The target was NifY, a protein from Klebsiella pneumoniae. Its site combined helices, strand residues and loops, and the starting design was a helical minibinder of 68 residues.

Target sequence: MSDNDTLFWRMLALFQSLPDLQPAQIVDWLAQESGETLTPERLATLTQPQLAASFPSATAVMSPARWSRVMASLQGALPAHLRIVRPAQRTPQLLAAFCSQDGLVINGHFGQGRLFFIYAFDEQGGWLYDLRRYPSAPHQQEANEVRARLIEDCQLLFCQEIGGPAAARLIRHRIHPMKAQPGTTIQAQCEAINTLLAGRLPPWLAKGLTGITLWKNAFFNPCFVLVAR

Starting binder: DEELEELYREVRRKAGGMSEEEYEEFVRFARELRERNPEYHETFEELLRSGDLEALARFLMYLRENFF

In silico complex, binder last:
């Protein structure tokens, strides 16, 4: 993970710990305290007394627990929904990508998505496998092809909205798009995926279905719907 | 339109032959999609022309989950 990516995820965790402040206020505050350019190394050198002395809000309530979360974020000890896990003796059976702005709620349009949360699953449950970002550097590739390639190891993509061309593109990459109802959490969807893996897999997820068999089961068999309308 | 009807018949042939009832349902679905979401219907048409039955079937599963 690059220094820019490490910084991004620490700042996201920090913003979530300080919801009463605007991101710009937080960035300006840290830049004043760390000497202008923010880096993971510089953020980790900041101390609680230093930051408390210059805290930019007169109205925010700063409990010891809240300070603990702030300091953890600056040092890279991220909350569980932003912490990549690598279980030593578990191999993923399924990878699912989630469009989300915060790592907690499935939201946003795939075609505008900048953050993708990758969960791995086996029969025992799911875990946060990876954190991925749409590239910030200029490129000339088609934007939704870039997004599809960013998640090409996944079998599922969960989002709130997606257009026809983008959905077809994901399908050509063997990624099945799923639209979630507003307010659906990543945790709730992960629980639904675990229930699915304990039972019968849908045909579009099962290997070996092609041609006429896939066609007949997919279109004319209502038992293949993963997510209720 | 005559071009679309030929594409529908081509899919019927390549899918190993739909019954008449299955074909009528397929065509009804396509016409309803055109009326309800022209953008998705344009994508559906592109898949029909591609001849990629697997992509078409998977796209239809997606459509059933989200539009019907």

All structures and binding outcomes here were computed, not measured. Residues numbered up to 68 belong to the binder, and higher numbers to the target. The binder's fourth helix ran across the site, from Trp215 and Phe219 to Ile162 and Pro177. Each round was compared with the baseline, the best design up to that point.

## Round 1: Y62F

Carrying Y62F, the binder was predicted to bind better than the starting design, and it became the baseline. On helix 4, Phe62 kept the tyrosine's contacts with the target's Ile162, Ala167 and Pro177 and added Lys179. This largely nonpolar patch probably suited a ring with no hydroxyl to bury.

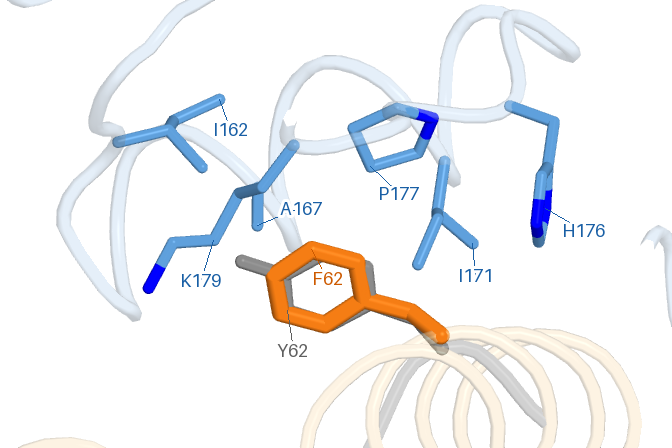
Y62F near Ile162, Ala167, Pro177 and Lys179, with the old side chain gray, the new one orange and target residues blue. Here and below, any dashes link polar atoms that lie close in one sampled model; the text counts only contacts that most of the models share.

## Round 2: F62V

With F62V, predicted binding deteriorated sharply. Valine touched Ile171 and Pro177 but no longer reached Ile162, Ala167 or Lys179. Being hydrophobic was apparently insufficient without the reach of a ring.

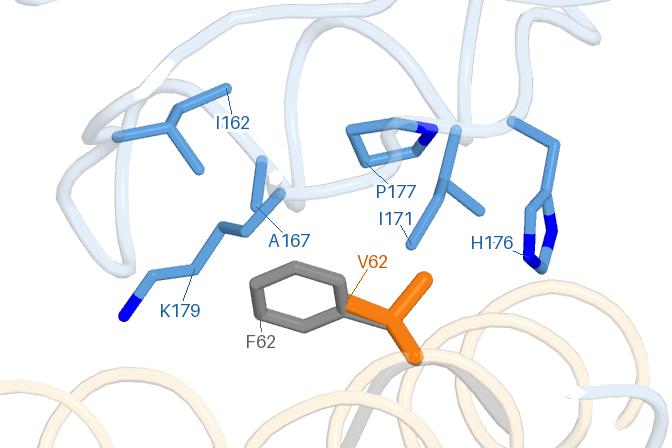
F62V among target residues Ile162, Ala167, Ile171 and Pro177.

## Round 3: G17Q/E54Q

In the G17Q/E54Q variant, the modelled hold on the target was essentially unchanged, so the baseline stayed. Loop residue 17 kept its backbone hydrogen bond to Lys216. On helix 4, neutral Gln54 gave up the salt bridge to Arg174, suggesting that this charge pair was dispensable.

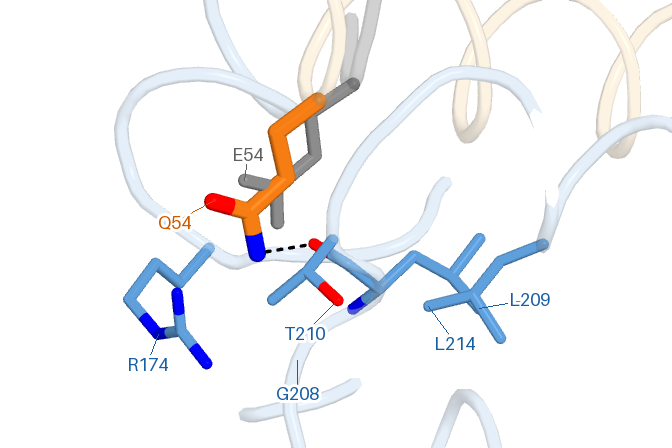
E54Q beside the target's Arg174, Leu209 and Thr210.

## Round 4: Y40F

Carrying Y40F, the binder was expected to bind much like the baseline, which was retained. Removing the hydroxyl from this helix 3 residue cost a hydrogen bond to the Ile162 backbone, but the ring still lay against Gly163 and Gly164. The bond seemed to contribute little.

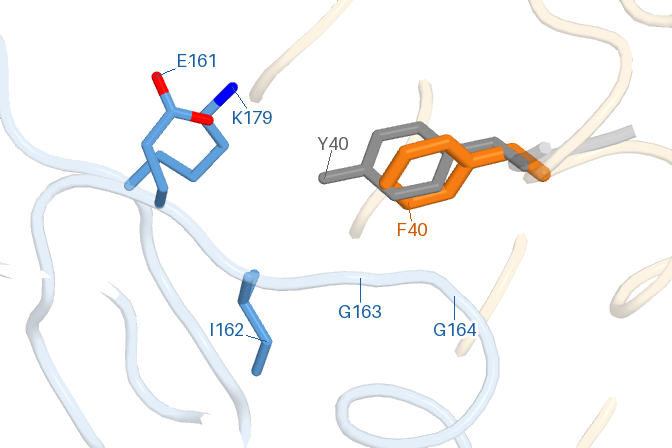
Y40F beside the target's Ile162, Gly163 and Gly164.

## Round 5: M61E

M61E weakened predicted binding. Met61, on helix 4, had nestled against Trp204, Ala218 and Phe224. Glutamate met His176 and Cys223 and hydrogen-bonded to Trp204, but that probably did not repay the cost of taking a charge out of water.

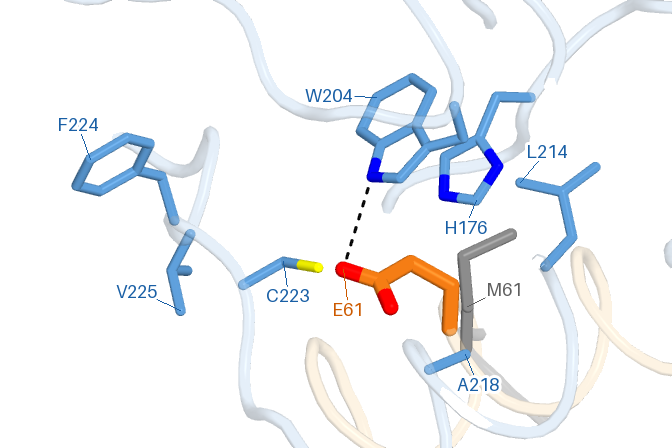
M61E among target residues His176, Trp204, Ala218 and Phe224.

## Round 6: A57W

In the A57W variant, the computed hold was stronger, and the mutation was kept. Ala57 on helix 4 had touched Leu214, whereas tryptophan spread across Trp215, Lys216, Phe219 and Phe220. The added aromatic surface may have helped, though the binder also shifted, altering contacts elsewhere.

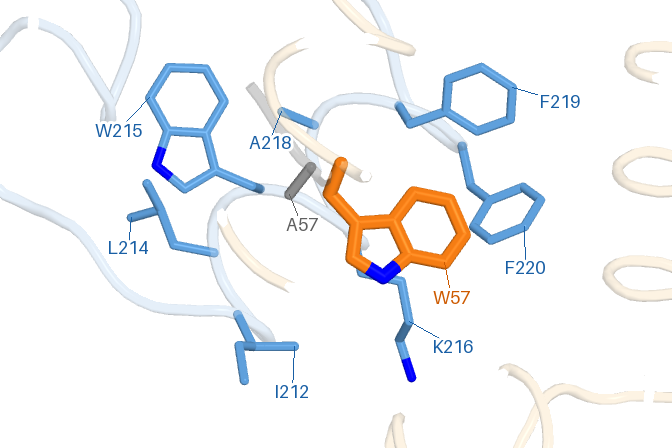
A57W with the target's Trp215, Lys216, Phe219 and Phe220.

## Round 7: A15V/A30G/E65M

Carrying A15V/A30G/E65M, the binder was predicted to bind slightly better, and all three were carried forward. Val15 on helix 1 traded a backbone hydrogen bond to Lys216 for packing against Ile212 and Lys216. Met65 on helix 4 lost glutamate's hydrogen bond to His176, kept Met178 and reached Cys223, Phe224 and Leu226. Position 30 on helix 2 made no lasting contact. Extra nonpolar packing was a plausible cause, but no single mutation could be credited.

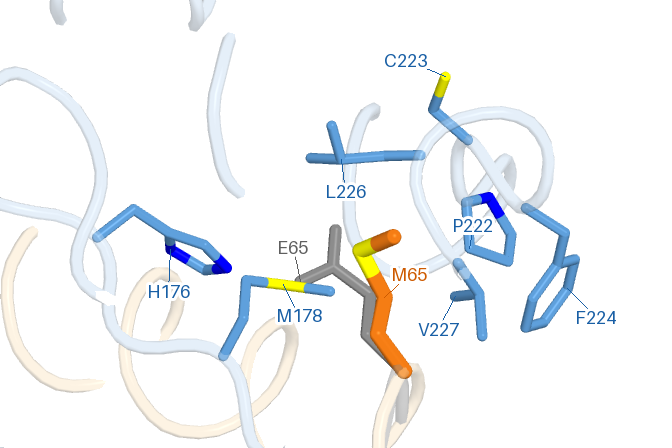
E65M near the target's His176, Met178, Cys223 and Phe224.

## Round 8: F59Y

With F59Y, predicted binding held steady, and the baseline stood. This helix 4 ring stayed against Gly164 and Ile171 but lost Ala167, and its new hydroxyl found no hydrogen-bond partner on the target.

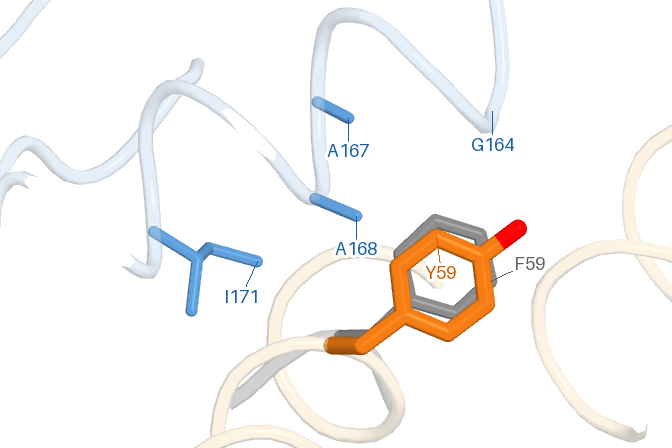
F59Y beside target residues Gly164, Ala167 and Ile171.

## Round 9: F29W/L53F/E54D

In the F29W/L53F/E54D variant, the modelled hold was about the same, and nothing was adopted. Trp29 on helix 2 met Phe219 as phenylalanine had, and Asp54 preserved the Arg174 salt bridge. Phe53 on helix 4 lost leucine's contact with Ile212, with no evident net cost.

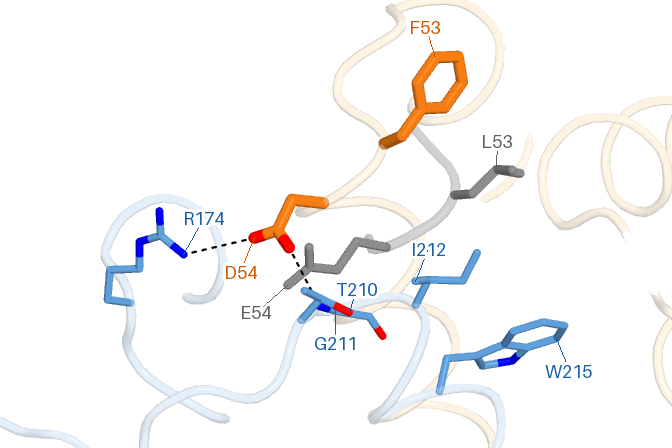
E54D and L53F near the target's Arg174, Gly211 and Ile212.

## Round 10: M61L/F62V

Carrying M61L/F62V, the binder was expected to bind worse. Leu61 kept His176 but exchanged Trp204, Trp215, Ala218 and Phe219 for Leu214 and Phe224. Val62 again fell short of Ile162, Ala167 and Lys179. Round 2 made valine the likely culprit, leaving leucine's effect unresolved.

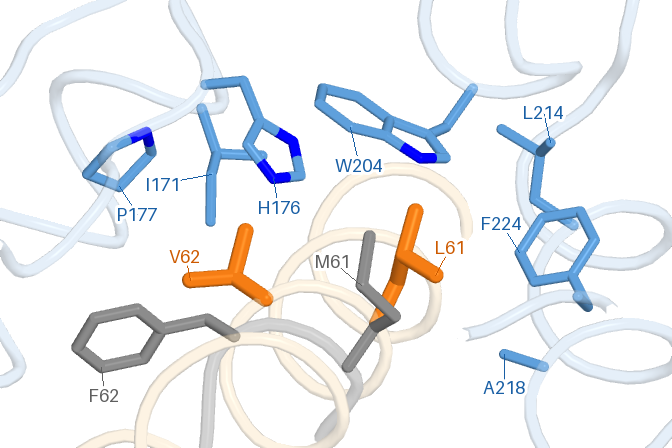
M61L/F62V among target residues Ile171, His176, Pro177 and Trp204.

## Round 11: Y40S

Y40S caused a large drop in predicted binding. Serine only grazed Gly164, losing both the packing over the glycines and the bond to Ile162. Since phenylalanine had been tolerated, the ring was probably what mattered. Glycines leave the backbone exposed, offering a surface for a flat side chain.

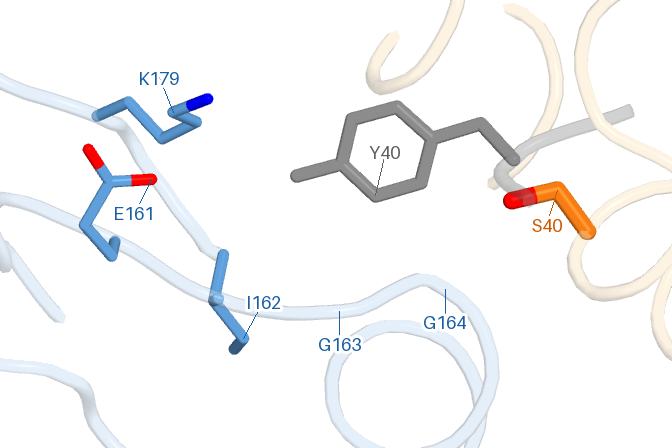
Y40S beside the target's Ile162, Gly163 and Gly164.

## Round 12: E22W

In the E22W variant, the computed hold was slightly weaker. Glu22 on helix 2 had paired with Lys216 and touched Phe220. Tryptophan instead leaned on Ile212 and Lys216 while the binder's Val15 lost those same partners, so it may merely have displaced existing packing.

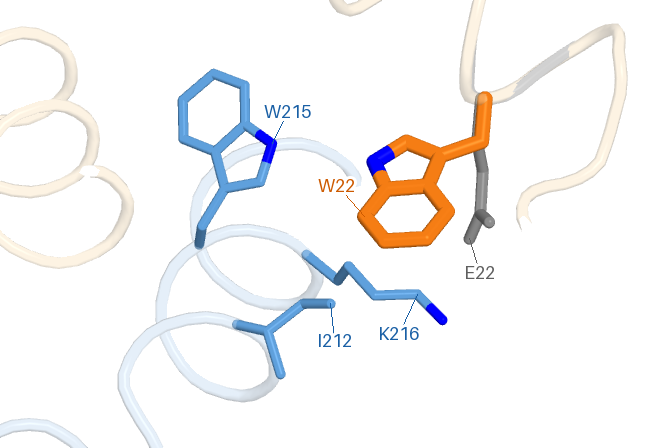
E22W near the target's Ile212, Trp215 and Lys216, with the old binder overlaid on the new pose.

## Round 13: R58L/F62Q

Carrying R58L/F62Q, the binder was predicted to bind far worse and could not be placed reliably. Arg58 on helix 4 had contacted Ile171 and Trp215 and hydrogen-bonded to Thr210. Polar glutamine plausibly suited Phe62's nonpolar patch poorly, but the two effects could not be separated.

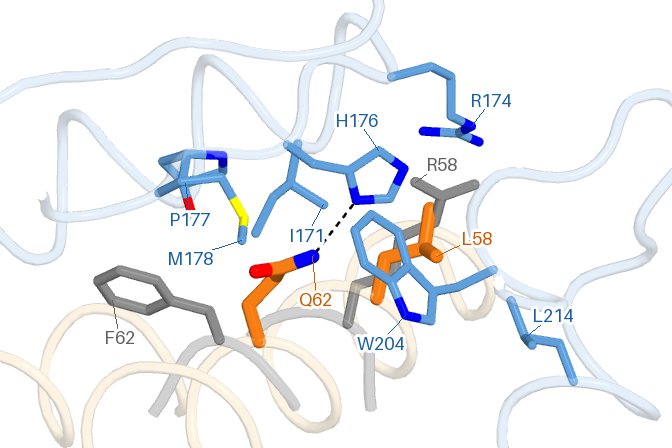
R58L/F62Q with target residues Ile171, Arg174 and Pro177.

## Round 14: M18W/F29E/E54T

With M18W/F29E/E54T, predicted binding declined, and the binder moved on the site. Loop residue 18, previously just brushing Lys216, now met Trp215 and Phe220. Glu29 nearly lost Phe219, and Thr54 lacked the Arg174 salt bridge. As round 3 had tolerated losing that bridge, replacing the ring at 29 with a charge was a reasonable but unproven suspect.

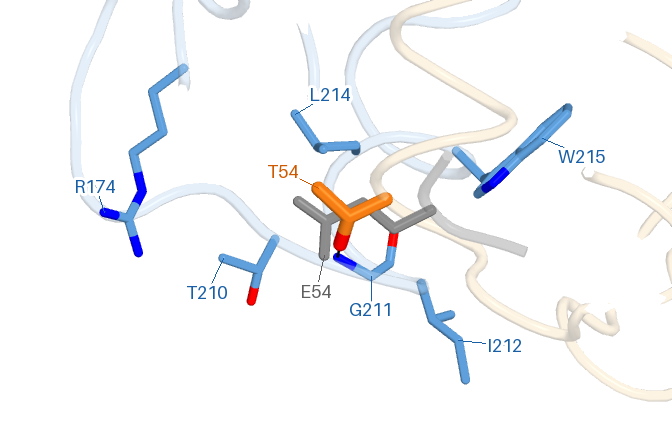
E54T beside the target's Arg174, Gly211 and Leu214.

## Round 15: W57A/F59Y

In the W57A/F59Y variant, the modelled hold was slightly stronger, making it the baseline. Ala57 gave up tryptophan's broad contacts and sat against Leu214 and Trp215, while the binder's Val11, Val15 and Met18 closed onto Trp215. Tyr59 retained Gly164, Ala167 and Ile171. F59Y alone had been neutral, so repacking around Trp215 may have helped. The contrast with round 6 suggested that the best size at 57 depended on the surrounding sequence.

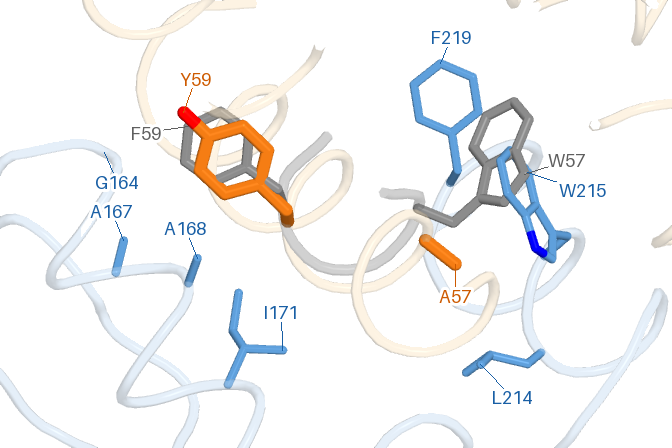
W57A/F59Y with target residues Gly164, Ile171, Leu214 and Trp215.

## Round 16: L60F/R64A

Carrying L60F/R64A, both on helix 4, the binder was expected to bind worse. Phe60 kept Phe219 but swapped Trp215 for Ala218. Ala64 touched Val225, losing arginine's packing against Phe219 and its hydrogen bond to that residue's backbone. Either change could have been responsible.

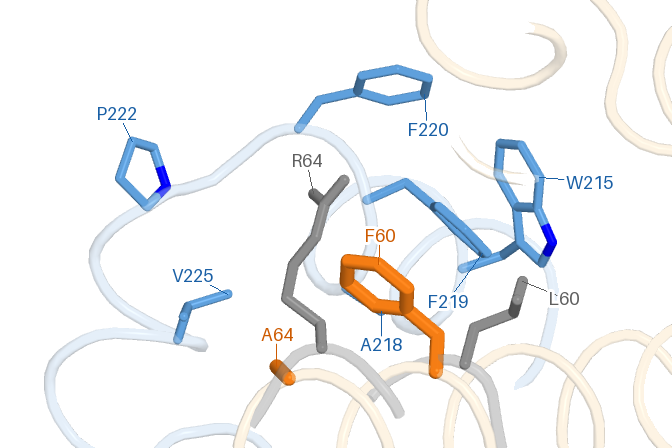
L60F/R64A near the target's Trp215, Ala218, Phe219 and Val225.

## Round 17: Y59Q

With Y59Q, predicted binding fell steeply, and no dependable bound arrangement emerged. Tyr59 had covered Gly164, Ala167 and Ile171. Both phenylalanine and tyrosine had served here, so a flexible, polar amide probably could not replace the ring's surface.

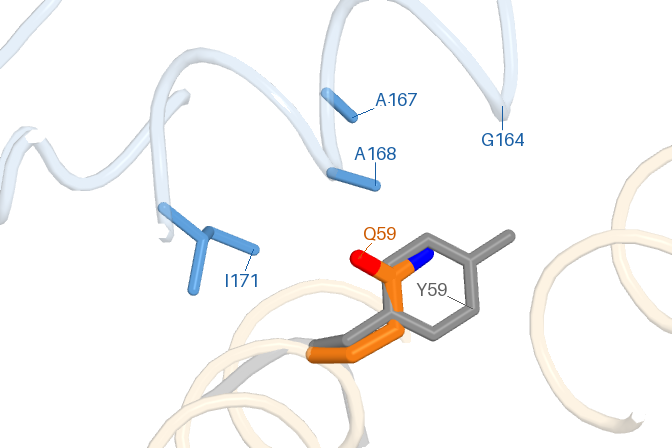
Y59Q beside target residues Gly164, Ala167 and Ile171.

## Round 18: A57L

In the A57L variant, the computed hold was about unchanged, and alanine stayed. Leucine lost Leu214 but still touched Trp215 and added a backbone hydrogen bond to it. The binder's Val11 and Phe26 lost Trp215, so gains and losses may have cancelled.

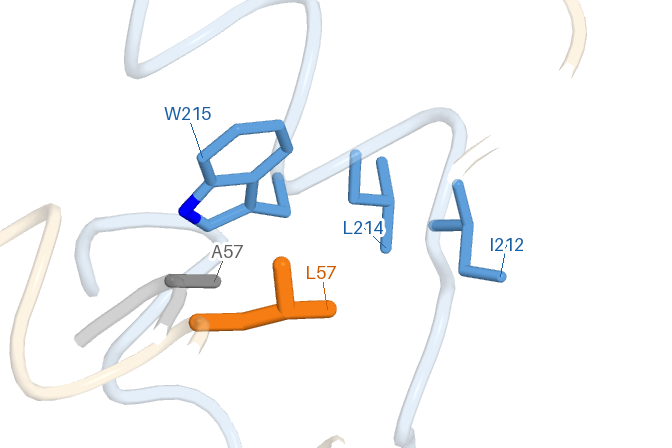
A57L with the target's Ile212, Leu214 and Trp215.

## Round 19: F29R/R58L/F62Q

Carrying F29R/R58L/F62Q, the binder was predicted to bind far worse. The mutations removed the rings facing Phe219 and the Ile162 patch, along with Arg58's bond to the Trp204 backbone. The complex was too uncertain to reveal new contacts, and since R58L/F62Q had already fared similarly, Arg29's part remained unknown.

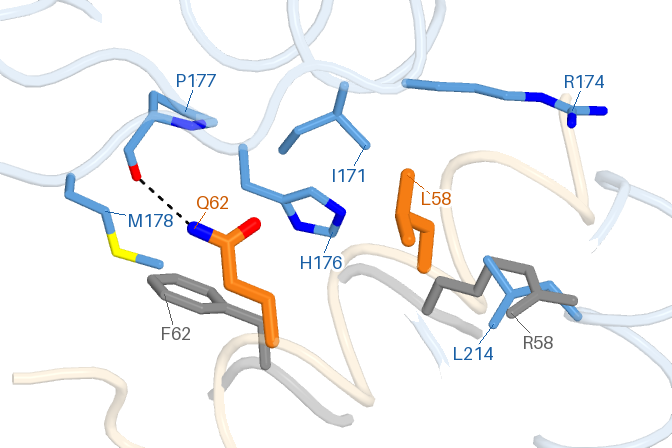
R58L/F62Q near the target's Ile171, Arg174 and Pro177, with the old binder overlaid on the new pose.

## The resulting design

The best design came from round 15 and differed from the start by A15V/A30G/F59Y/Y62F/E65M. It was predicted to bind far better than the starting binder, with a confidently modelled interface.

Final binder: DEELEELYREVRRKVGGMSEEEYEEFVRFGRELRERNPEYHETFEELLRSGDLEALARYLMFLRMNFF

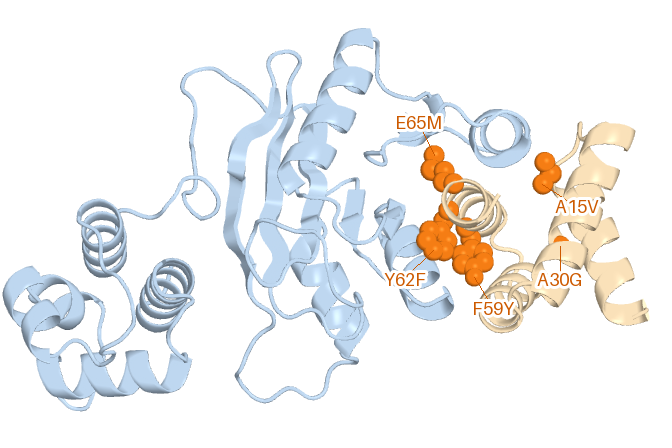
The final complex, with the target pale blue, the binder pale orange and side chains that differ from the start as orange spheres.

The predictions favored aromatic rings at three binder positions: phenylalanine at 62 against Ile162, Ala167 and Pro177, and phenylalanine or tyrosine both at 59, against Gly164 and Ile171, and at 40, over Gly163 and Gly164. They also favored methionine over glutamate at 61, beside Trp204. Combined mutations gave less direct support to Val15, Met65, a ring at 29, and Leu60 with Arg64 around Phe219. Position 57 accepted nonpolar side chains of varied size, and the salt bridge at 54 appeared optional. The changes to avoid were a negative charge at 61 and, above all, small or polar nonaromatic replacements for the rings at 40, 59 and 62.